Designing a minibinder against 30S ribosomal protein S11

The target is a protein from Amniota listed as 30S ribosomal protein S11, and the sequence we use may be just one domain of it. The site lies on helices near the end of that sequence and mixes nonpolar side chains with charged ones. Our binder has 63 residues in three helices.

Target sequence: MEGDKHKEALYLFKAGHWNQCHKLIIRHLASDAIINENYNYLKGFLEDLSPPERSTLIQDWDTAGLVYLDYIRVIEMLDRIQQLDCSAYELERLHTKVTSLCNRIEQIQCHNAKDRLAQSDMAKRVANLLRVVLSLQHSPEPASDSTPDVQRVPLRLLAPHIGRLPMPEDYALEELRSLTQSYLRELTVVTQ

Starting binder: DRKEEILEEARALFKAYKRIFERRAKRGENNGDDIRLAEEIIFAFKRLFKALGPDAEEIVESL

This is the structural model for those sequences.
Amino acid sequence: MEGDKHKEALYLFKAGHWNQCHKLIIRHLASDAIINENYNYLKGFLEDLSPPERSTLIQDWDTAGLVYLDYIRVIEMLDRIQQLDCSAYELERLHTKVTSLCNRIEQIQCHNAKDRLAQSDMAKRVANLLRVVLSLQHSPEPASDSTPDVQRVPLRLLAPHIGRLPMPEDYALEELRSLTQSYLRELTVVTQ
Amino acid sequence: DRKEEILEEARALFKAYKRIFERRAKRGENNGDDIRLAEEIIFAFKRLFKALGPDAEEIVESL
């Protein structure tokens, strides 16, 4: 069944029916790929559709296919940055991309429970990506010196996204509680 | 300055909580746990602002 849709998408792509190919991928293939973290084939299709001569012919590209493609790309960017010493420029570039995604994930149309689960998984992952990026930008740590407890994340930069992103509300509330406790603990240490 | 920075952090946090609580209330899913969490967070900031000086009550009222 999923293999049938994969073959149909490939046929539509080879026939030059970019918009129909995109619609089929988004409707039938993308959510499973997100939930199962099987990014390679989804990325392959979306990159093949992304050249301007194709993507300008795709309805809703900016709020569908491009959102999934950018999601996969920021995951890969962070993995590379954590493996290598990264420059402040590369972290700021990643920060900009992750923040853009925080604003765009809610635009994904959900037609069923699987789509809502995929969107929820993406929301959780992007919030965590933003936290990691902010921690790295505010970390004293290229030396890995000793204190894991002083990665202060400004609440103004993270909390609004947790409140907006389409994740399970109990999960979002627990994340906000954890951030609040960390922030208040840090302020008590500094003020004493 | 420092008090204003802390106030802006608190405002961002409370706005995020409020957004979530309002979505739950619109669906009829709000409950006593939401109220207790809100009270816990307000209490924590009241303690912080009390430690920052005599204008703490004024700051809490602005939230």
């Amino acid at each position: 069944m999923e293999g049938d849709k994969h073959k149909e998408a490939l046929y539509l792509f080879k026939a030059g029916h970019w918009n129909q190919c995109h619609k089929l991928i988004i409707r039938h293939l993308a959510s499973d790929a997100i939930i199962n973290e099987n990014y390679n084939y989804l990325k392959g299709f979306l990159e093949d559709l992304s050249p301007p001569e194709r993507s300008t012919l795709i309805q809703d590209w900016d709020t569908a296919g491009l959102v999934y493609l950018d999601y996969i790309r920021v995951i890969e960017m962070l993995d590379r940055i954590q493996q290598l010493d990264c420059s402040a420029y590369e972290l700021e570039r990643l920060h900009t991309k992750v923040t853009s995604l925080c604003n765009r994930i809610e635009q994904i149309q959900c037609h069923n429970a699987k789509d809502r689960l995929a969107q929820s998984d993406m929301a959780k992952r992007v919030a965590n990506l933003l936290r990691v990026v902010l921690s790295l930008q505010h970390s004293p740590e290229p030396a890995s010196d000793s204190t894991p407890d002083v990665q202060r994340v400004p609440l103004r930069l993270l909390a609004p996204h947790i409140g907006r992103l389409p994740m399970p509300e109990d999960y979002a509330l627990e994340e906000l509680r954890s951030l609040t406790q960390s922030y208040l603990r840090e302020l008590t240490v500094v003020t004493q | 300055d420092r008090k204003e920075e802390i106030l802006e952090e608190a405002r961002a946090l409370f706005k995020a909580y409020k957004r979530i609580f309002e979505r739950r209330a619109k669906r009829g899913e709000n409950n006593g746990d939401d109220i207790r969490l809100a009270e816990e967070i307000i209490f924590a900031f009241k303690r912080l602002f009390k430690a920052l000086g005599p204008d703490a009550e004024e700051i809490v009222e602005s939230l």

Every structure and outcome here comes from computation, and none has been measured in the laboratory. As we go, residues numbered up to 63 are the binder's, and those from 150 upward are the target's.

Trial 1. We begin with valine in place of Ile6, leucine in place of Ile20, serine in place of Arg23 and lysine in place of Ile41. Ile6 rests on the target's Leu187, Ile41 on Thr180, and Ile20 on Gly163, Glu169, Ala172 and Leu173. Arg23 hydrogen-bonds to the Gly163 backbone and forms a salt bridge with Glu169. The combination is predicted to impair binding severely, so we keep the starting design. No reliable bound arrangement emerges. Losing the salt bridge or putting a charge into a packed position could be responsible, but we cannot separate the edits.

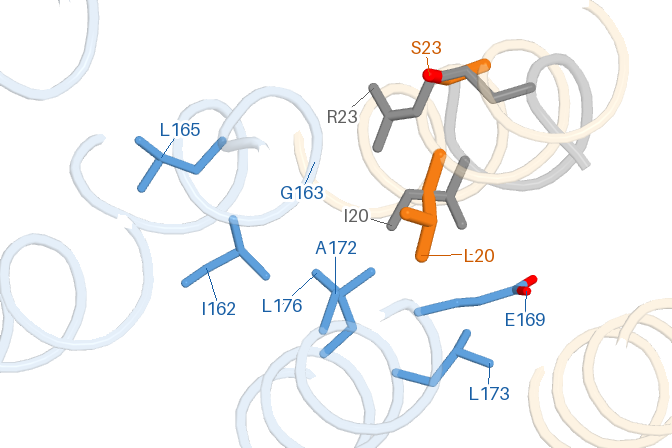
Leucine in place of Ile20 and serine in place of Arg23, near the target's Gly163, Glu169 and Leu173, with old side chains gray, new ones orange and target residues blue. The close-ups each come from a single predicted structure, whose polar contacts are dashed; the text follows the consensus of the predictions, so the two can differ.

Trial 2. Now take leucine in place of Arg2 and phenylalanine in place of Tyr17. Arg2 only grazes the target's Leu187, Val190 and Thr191, while Tyr17 lies against Leu173 and Leu176 and hydrogen-bonds to the Arg177 backbone. This pair is predicted to improve binding, and it becomes the best design so far. Phe17 keeps both leucine contacts without the hydrogen bond, Leu2 stays peripheral, and the binder's Phe45 gains a contact with Thr180. A purely nonpolar ring may suit those leucines, though either edit could supply the gain.

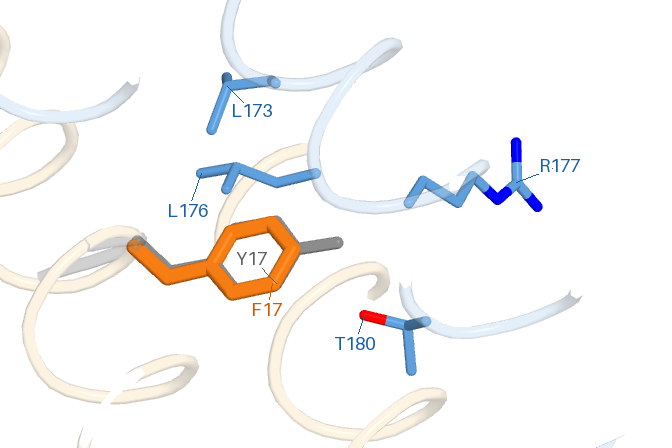
Phenylalanine in place of Tyr17, with the target's Leu173, Leu176, Arg177 and Thr180.

Trial 3. Here the only edit is phenylalanine in place of Leu13, a first-helix residue that sits against the target's Leu176 and Thr180. The edit is predicted to impair binding greatly, and we drop it. The model cannot place this binder with confidence. Perhaps the larger, stiffer ring does not fit among its present neighbors.

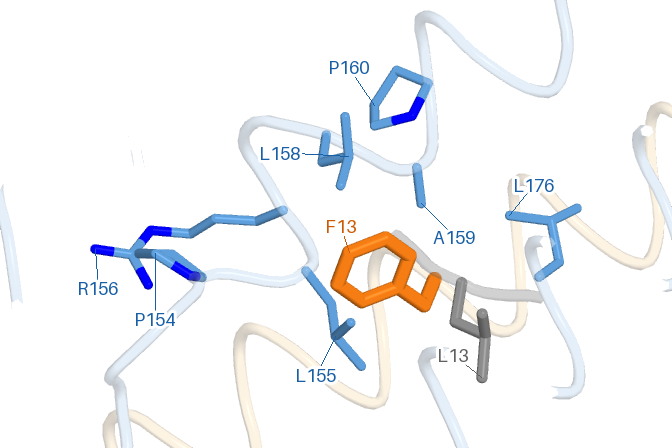
Phenylalanine in place of Leu13, laid onto the earlier design's pose near the target's Arg156, Ala159 and Leu176.

Trial 4. Phenylalanine in place of Leu13 now comes with aspartate in place of Glu9, glutamate in place of Arg27 and glutamine in place of Glu40. Glu9 touches the target's Pro154, Leu155, Arg156 and Tyr183, with hydrogen bonds to the backbone of Leu155 and Arg156. Glu9, Arg27 and Glu40 form salt bridges with Arg156, Glu169 and Arg177, respectively. Once more the changes are predicted to impair binding heavily, and none is kept. We get no trustworthy complex to inspect. Plausibly Glu27 repels Glu169 and Gln40 gives up a useful charge, but phenylalanine alone has already produced this result.

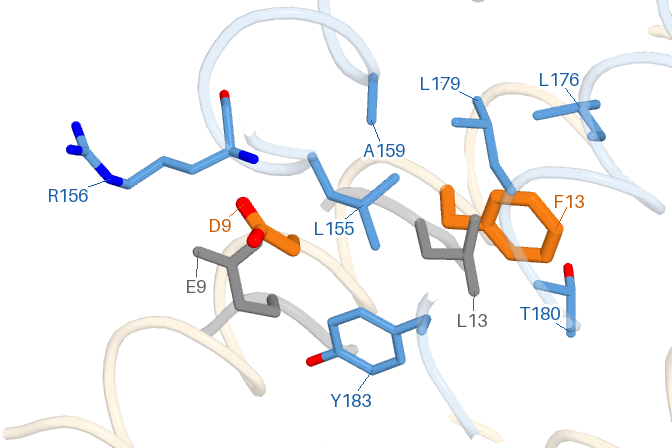
Aspartate in place of Glu9 and phenylalanine in place of Leu13, with the target's Arg156, Leu176, Thr180 and Tyr183.

Trial 5. We again have aspartate in place of Glu9 and phenylalanine in place of Leu13, this time with isoleucine in place of Ala12 and alanine in place of Ser62. Ala12 touches the target's Arg156, and Ser62, on the third helix, has no lasting target contact. The set is predicted to improve binding, so all of it goes forward. Asp9 gives up the backbone hydrogen bonds, keeps the Arg156 salt bridge and hydrogen-bonds to Tyr183. Ile12 reaches Pro160 as well as Arg156, and Phe13 nestles among Arg156, Ala159, Leu179, Thr180 and Tyr183. The binder's Leu48 also picks up Leu184, while Ala62 stays clear of the target. Notice how much context matters. The shorter acid may make room for the ring, but that pairing is not enough in trial 4, so Ile12 or the retained salt bridges probably matter too.

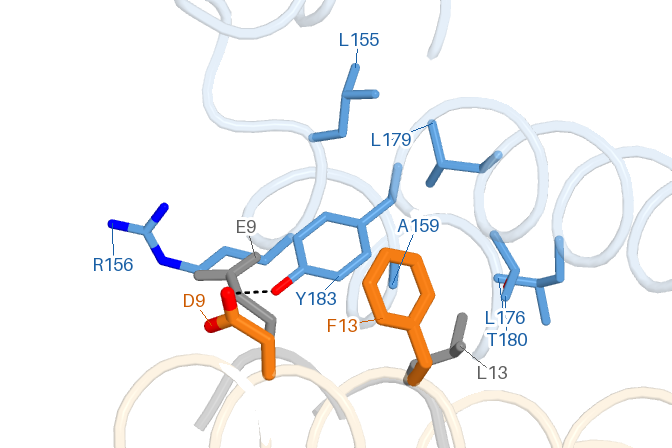
Aspartate in place of Glu9 and phenylalanine in place of Leu13, with the target's Arg156, Ala159, Leu179, Thr180 and Tyr183.

Trial 6. Next come methionine in place of Leu2, alanine in place of Glu29, valine in place of Leu37 and tyrosine in place of Leu52. Leu2 brushes the target's Thr191, and Glu29 sits in a loop near the similarly charged Glu169. On the second helix, Leu37 contacts Leu173 and Arg177, and Leu52 contacts Thr191. Together they are predicted to impair binding, and we set them aside. Val37 no longer reaches Leu173, Tyr52 and Met2 only skim Thr191, and the binder's Arg24 loses its salt bridge to Glu169. The thinner packing may outweigh any relief from removing the acid at 29.

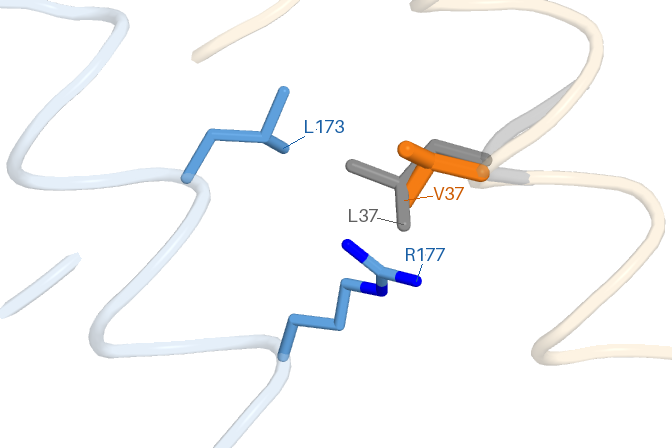
Valine in place of Leu37, beside the target's Leu173 and Arg177.

Trial 7. Consider tryptophan in place of Arg19 and phenylalanine in place of Arg24. Arg19 lies against the target's Gly163 and Arg164, positive charge beside positive charge, and Arg24 forms salt bridges with Glu169 and Asp170. These rings are predicted to impair binding sharply, leaving the best design so far unchanged. The binder finds no convincing placement. Phenylalanine cannot pair with the two acids, which is one likely cost, and the bulk of tryptophan may be another.

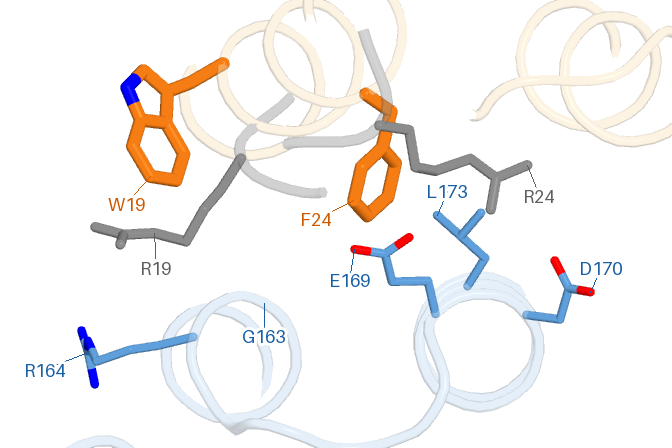
Tryptophan in place of Arg19 and phenylalanine in place of Arg24, laid onto the earlier design's pose near the target's Arg164, Glu169 and Asp170.

Trial 8. This trial has tyrosine in place of Phe17 and lysine in place of Glu40. Phe17 rests on the target's Leu173 and Leu176, and Glu40 pairs with Arg177. The two edits are predicted to impair binding, so neither stays. Tyr17 keeps the leucines and hydrogen-bonds to Thr180 and the backbone of Leu176 and Arg177. Lys40, however, loses steady contact, and the salt bridge from Arg24 to Glu169 disappears. A positive charge facing Arg177 is a reasonable suspect, and the added hydrogen bonds do not rescue the pair.

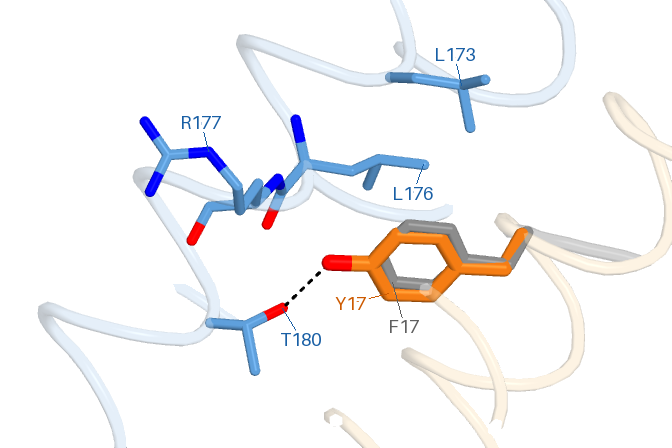
Tyrosine in place of Phe17, with the target's Leu173, Leu176, Arg177 and Thr180.

Trial 9. Along the first helix we put aspartate in place of Glu5, asparagine in place of Asp9, aspartate in place of Ala16 and leucine in place of Arg19. Glu5 hardly meets the target's Tyr183, Asp9 engages Arg156 and Tyr183, Ala16 fits against Ala159 and Leu176, and Arg19 lies by Gly163 and Arg164. This is predicted to impair binding drastically, and we discard it. With no dependable complex, we can only infer why: asparagine cannot make the salt bridge, and Asp16 would push a charge into a snug nonpolar spot.

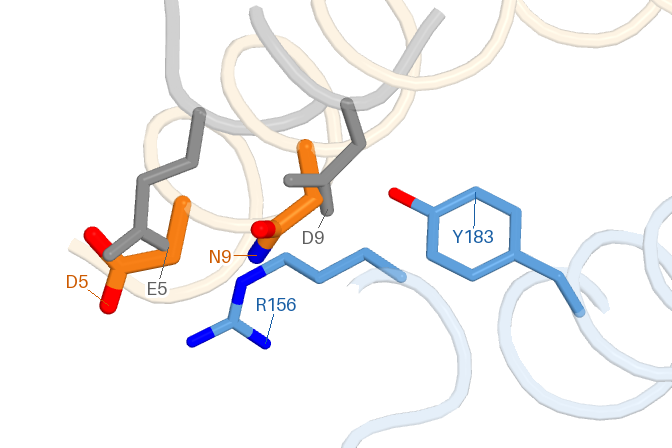
Asparagine in place of Asp9 and aspartate in place of Glu5, laid onto the earlier design's pose beside the target's Arg156 and Tyr183.

Trial 10. Now we have glutamate in place of Asp9, glutamate in place of Phe13, alanine in place of Phe17 and lysine in place of Leu52. Asp9 pairs with the target's Arg156, Phe13 fills the space between Ala159 and Tyr183, Phe17 covers Leu173 and Leu176, and Leu52 meets Thr191. The result is a variant predicted to impair binding profoundly, which we leave behind. Its position on the target is uncertain. Removing both central rings, and replacing one with a charge, probably strips away much of the nonpolar packing.

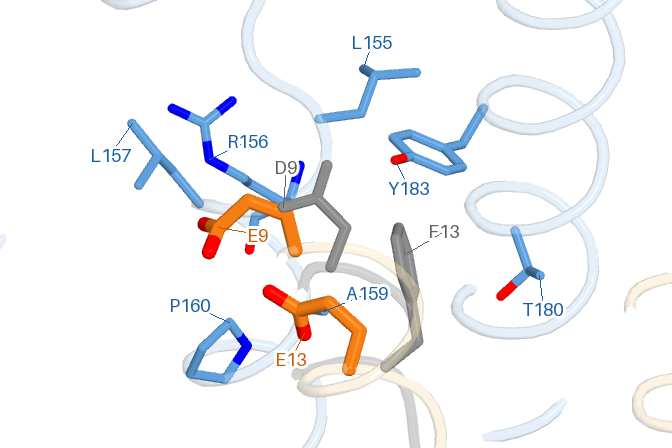
Glutamate in place of both Phe13 and Asp9, laid onto the earlier design's pose near the target's Arg156, Ala159, Thr180 and Tyr183.

Trial 11. Take methionine in place of Phe17 and glutamine in place of Glu40, the residues that meet the target's Leu173 and Leu176 and its Arg177, respectively. Although the edits look conservative, they are predicted to impair binding by a wide margin, and we keep neither. Met17 scarcely reaches the leucines, Gln40 touches Arg177 without a salt bridge, and the binder's Ile41 leaves Thr180. A flexible chain seems a poor substitute for a broad ring here, though the lost charge may share the blame.

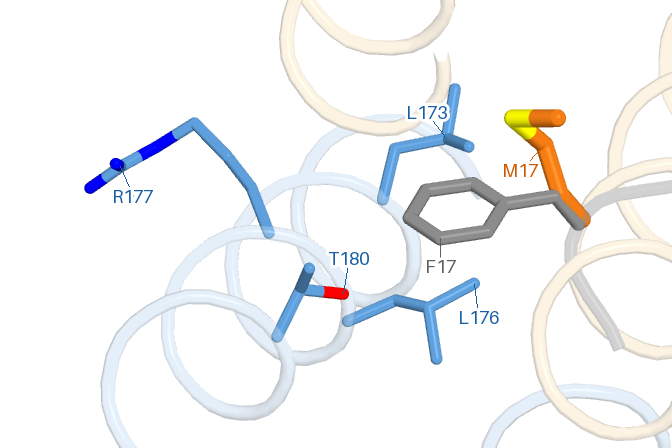
Methionine in place of Phe17, with the target's Leu173, Leu176, Arg177 and Thr180.

Trial 12. Here we try aspartate in place of Leu2, which grazes the target's Thr191, and arginine in place of Phe21, which leans on Leu173. The pair is predicted to impair binding strongly and is not carried forward. Neither new residue holds a target contact, and the losses spread: Ile12 leaves Arg156, Leu52 leaves Thr191, and Arg24 stops pairing with Glu169. Uncovering the nonpolar Leu173 is a likely cause, although Asp2 may contribute.

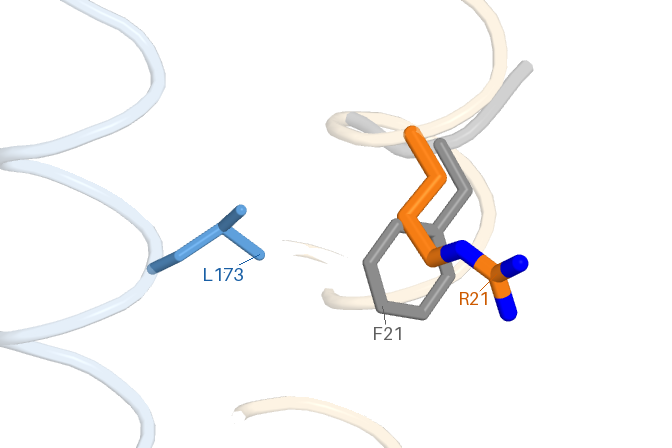
Arginine in place of Phe21, beside the target's Leu173.

Trial 13. On the third helix we put tyrosine in place of Ile59, which makes no sustained contact with the target. This edit is predicted to improve binding, giving us a new best design so far. Tyr59 also stays off the target, so the contacts do not explain the gain. An effect on the binder's own fold is possible.

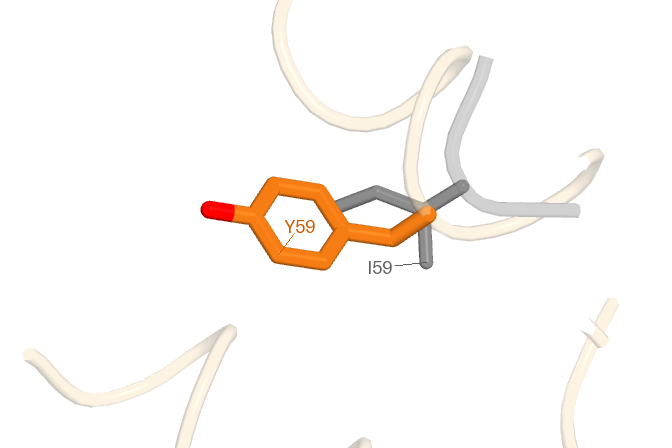
Tyrosine in place of Ile59, with no target residue close enough to be drawn.

Trial 14. The edit is valine in place of Ile20, which sits among the target's Gly163, Glu169, Ala172 and Leu173. Predicted binding is essentially unchanged, and we retain isoleucine. Val20 keeps the same neighbors, suggesting that a smaller branched side chain is enough. Arg24 loses its contact with Leu173 and its salt bridge to Glu169, while Arg23 gains a hydrogen bond to the target's Leu165 backbone. Losing that salt bridge, then, need not be costly.

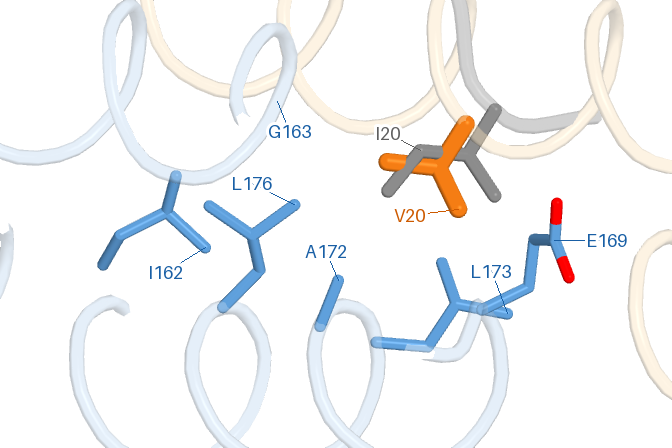
Valine in place of Ile20, among the target's Gly163, Glu169, Ala172 and Leu173.

Trial 15. We try alanine in place of Glu5, which has only a glancing contact with the target's Tyr183, and leucine in place of Ile6, which rests on Leu187. These edits are predicted to impair binding severely, so both are dropped. No credible bound structure results, and the earlier contacts do not explain so large a loss. The branching of Ile6 might matter, but it is never changed alone.

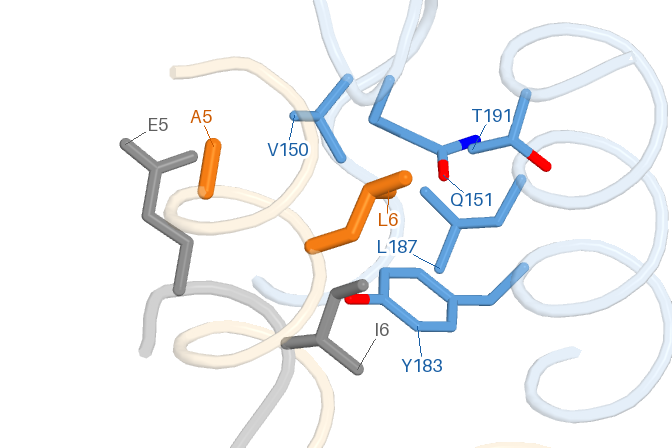
Leucine in place of Ile6 and alanine in place of Glu5, laid onto the earlier design's pose near the target's Tyr183 and Leu187.

The best design overall is the one from trial 13, carrying Leu2, Asp9, Ile12, Phe13, Phe17, Tyr59 and Ala62. It is predicted to bind far better than the start, and its interface is modelled with confidence.

Final binder: DLKEEILEDARIFFKAFKRIFERRAKRGENNGDDIRLAEEIIFAFKRLFKALGPDAEEYVEAL

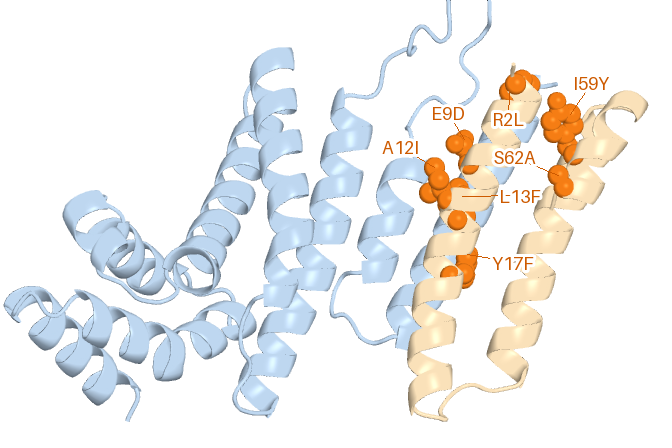
The whole final complex, with the target pale blue, the binder pale orange and the side chains that differ from the start as orange spheres.

So what does this target want? The predictions favor a nonpolar center on the binder's first helix: Phe13 between the target's Ala159 and Tyr183, a small Ala16, Phe17 over Leu173 and Leu176, isoleucine or valine at 20, and Phe21 on Leu173. Phe13 is favored only in company, here that of Asp9, Ile12 and Ala62. Ile6 and the second helix's Leu37, Ile41, Phe45, Leu48 and Leu52 extend the packing from Leu173 to Thr191.

Around that center, the predictions favor complementary charges: acids at 9 and 40 for the target's Arg156 and Arg177, and arginines at 24 and 27 for its acidic patch at Glu169 and Asp170. They disfavor designs that put charges into the packed positions, give up the rings at 17 or 21, or neutralize or reverse those charged partners. Most of that evidence comes from grouped edits, so it supports the overall pattern more firmly than any single position.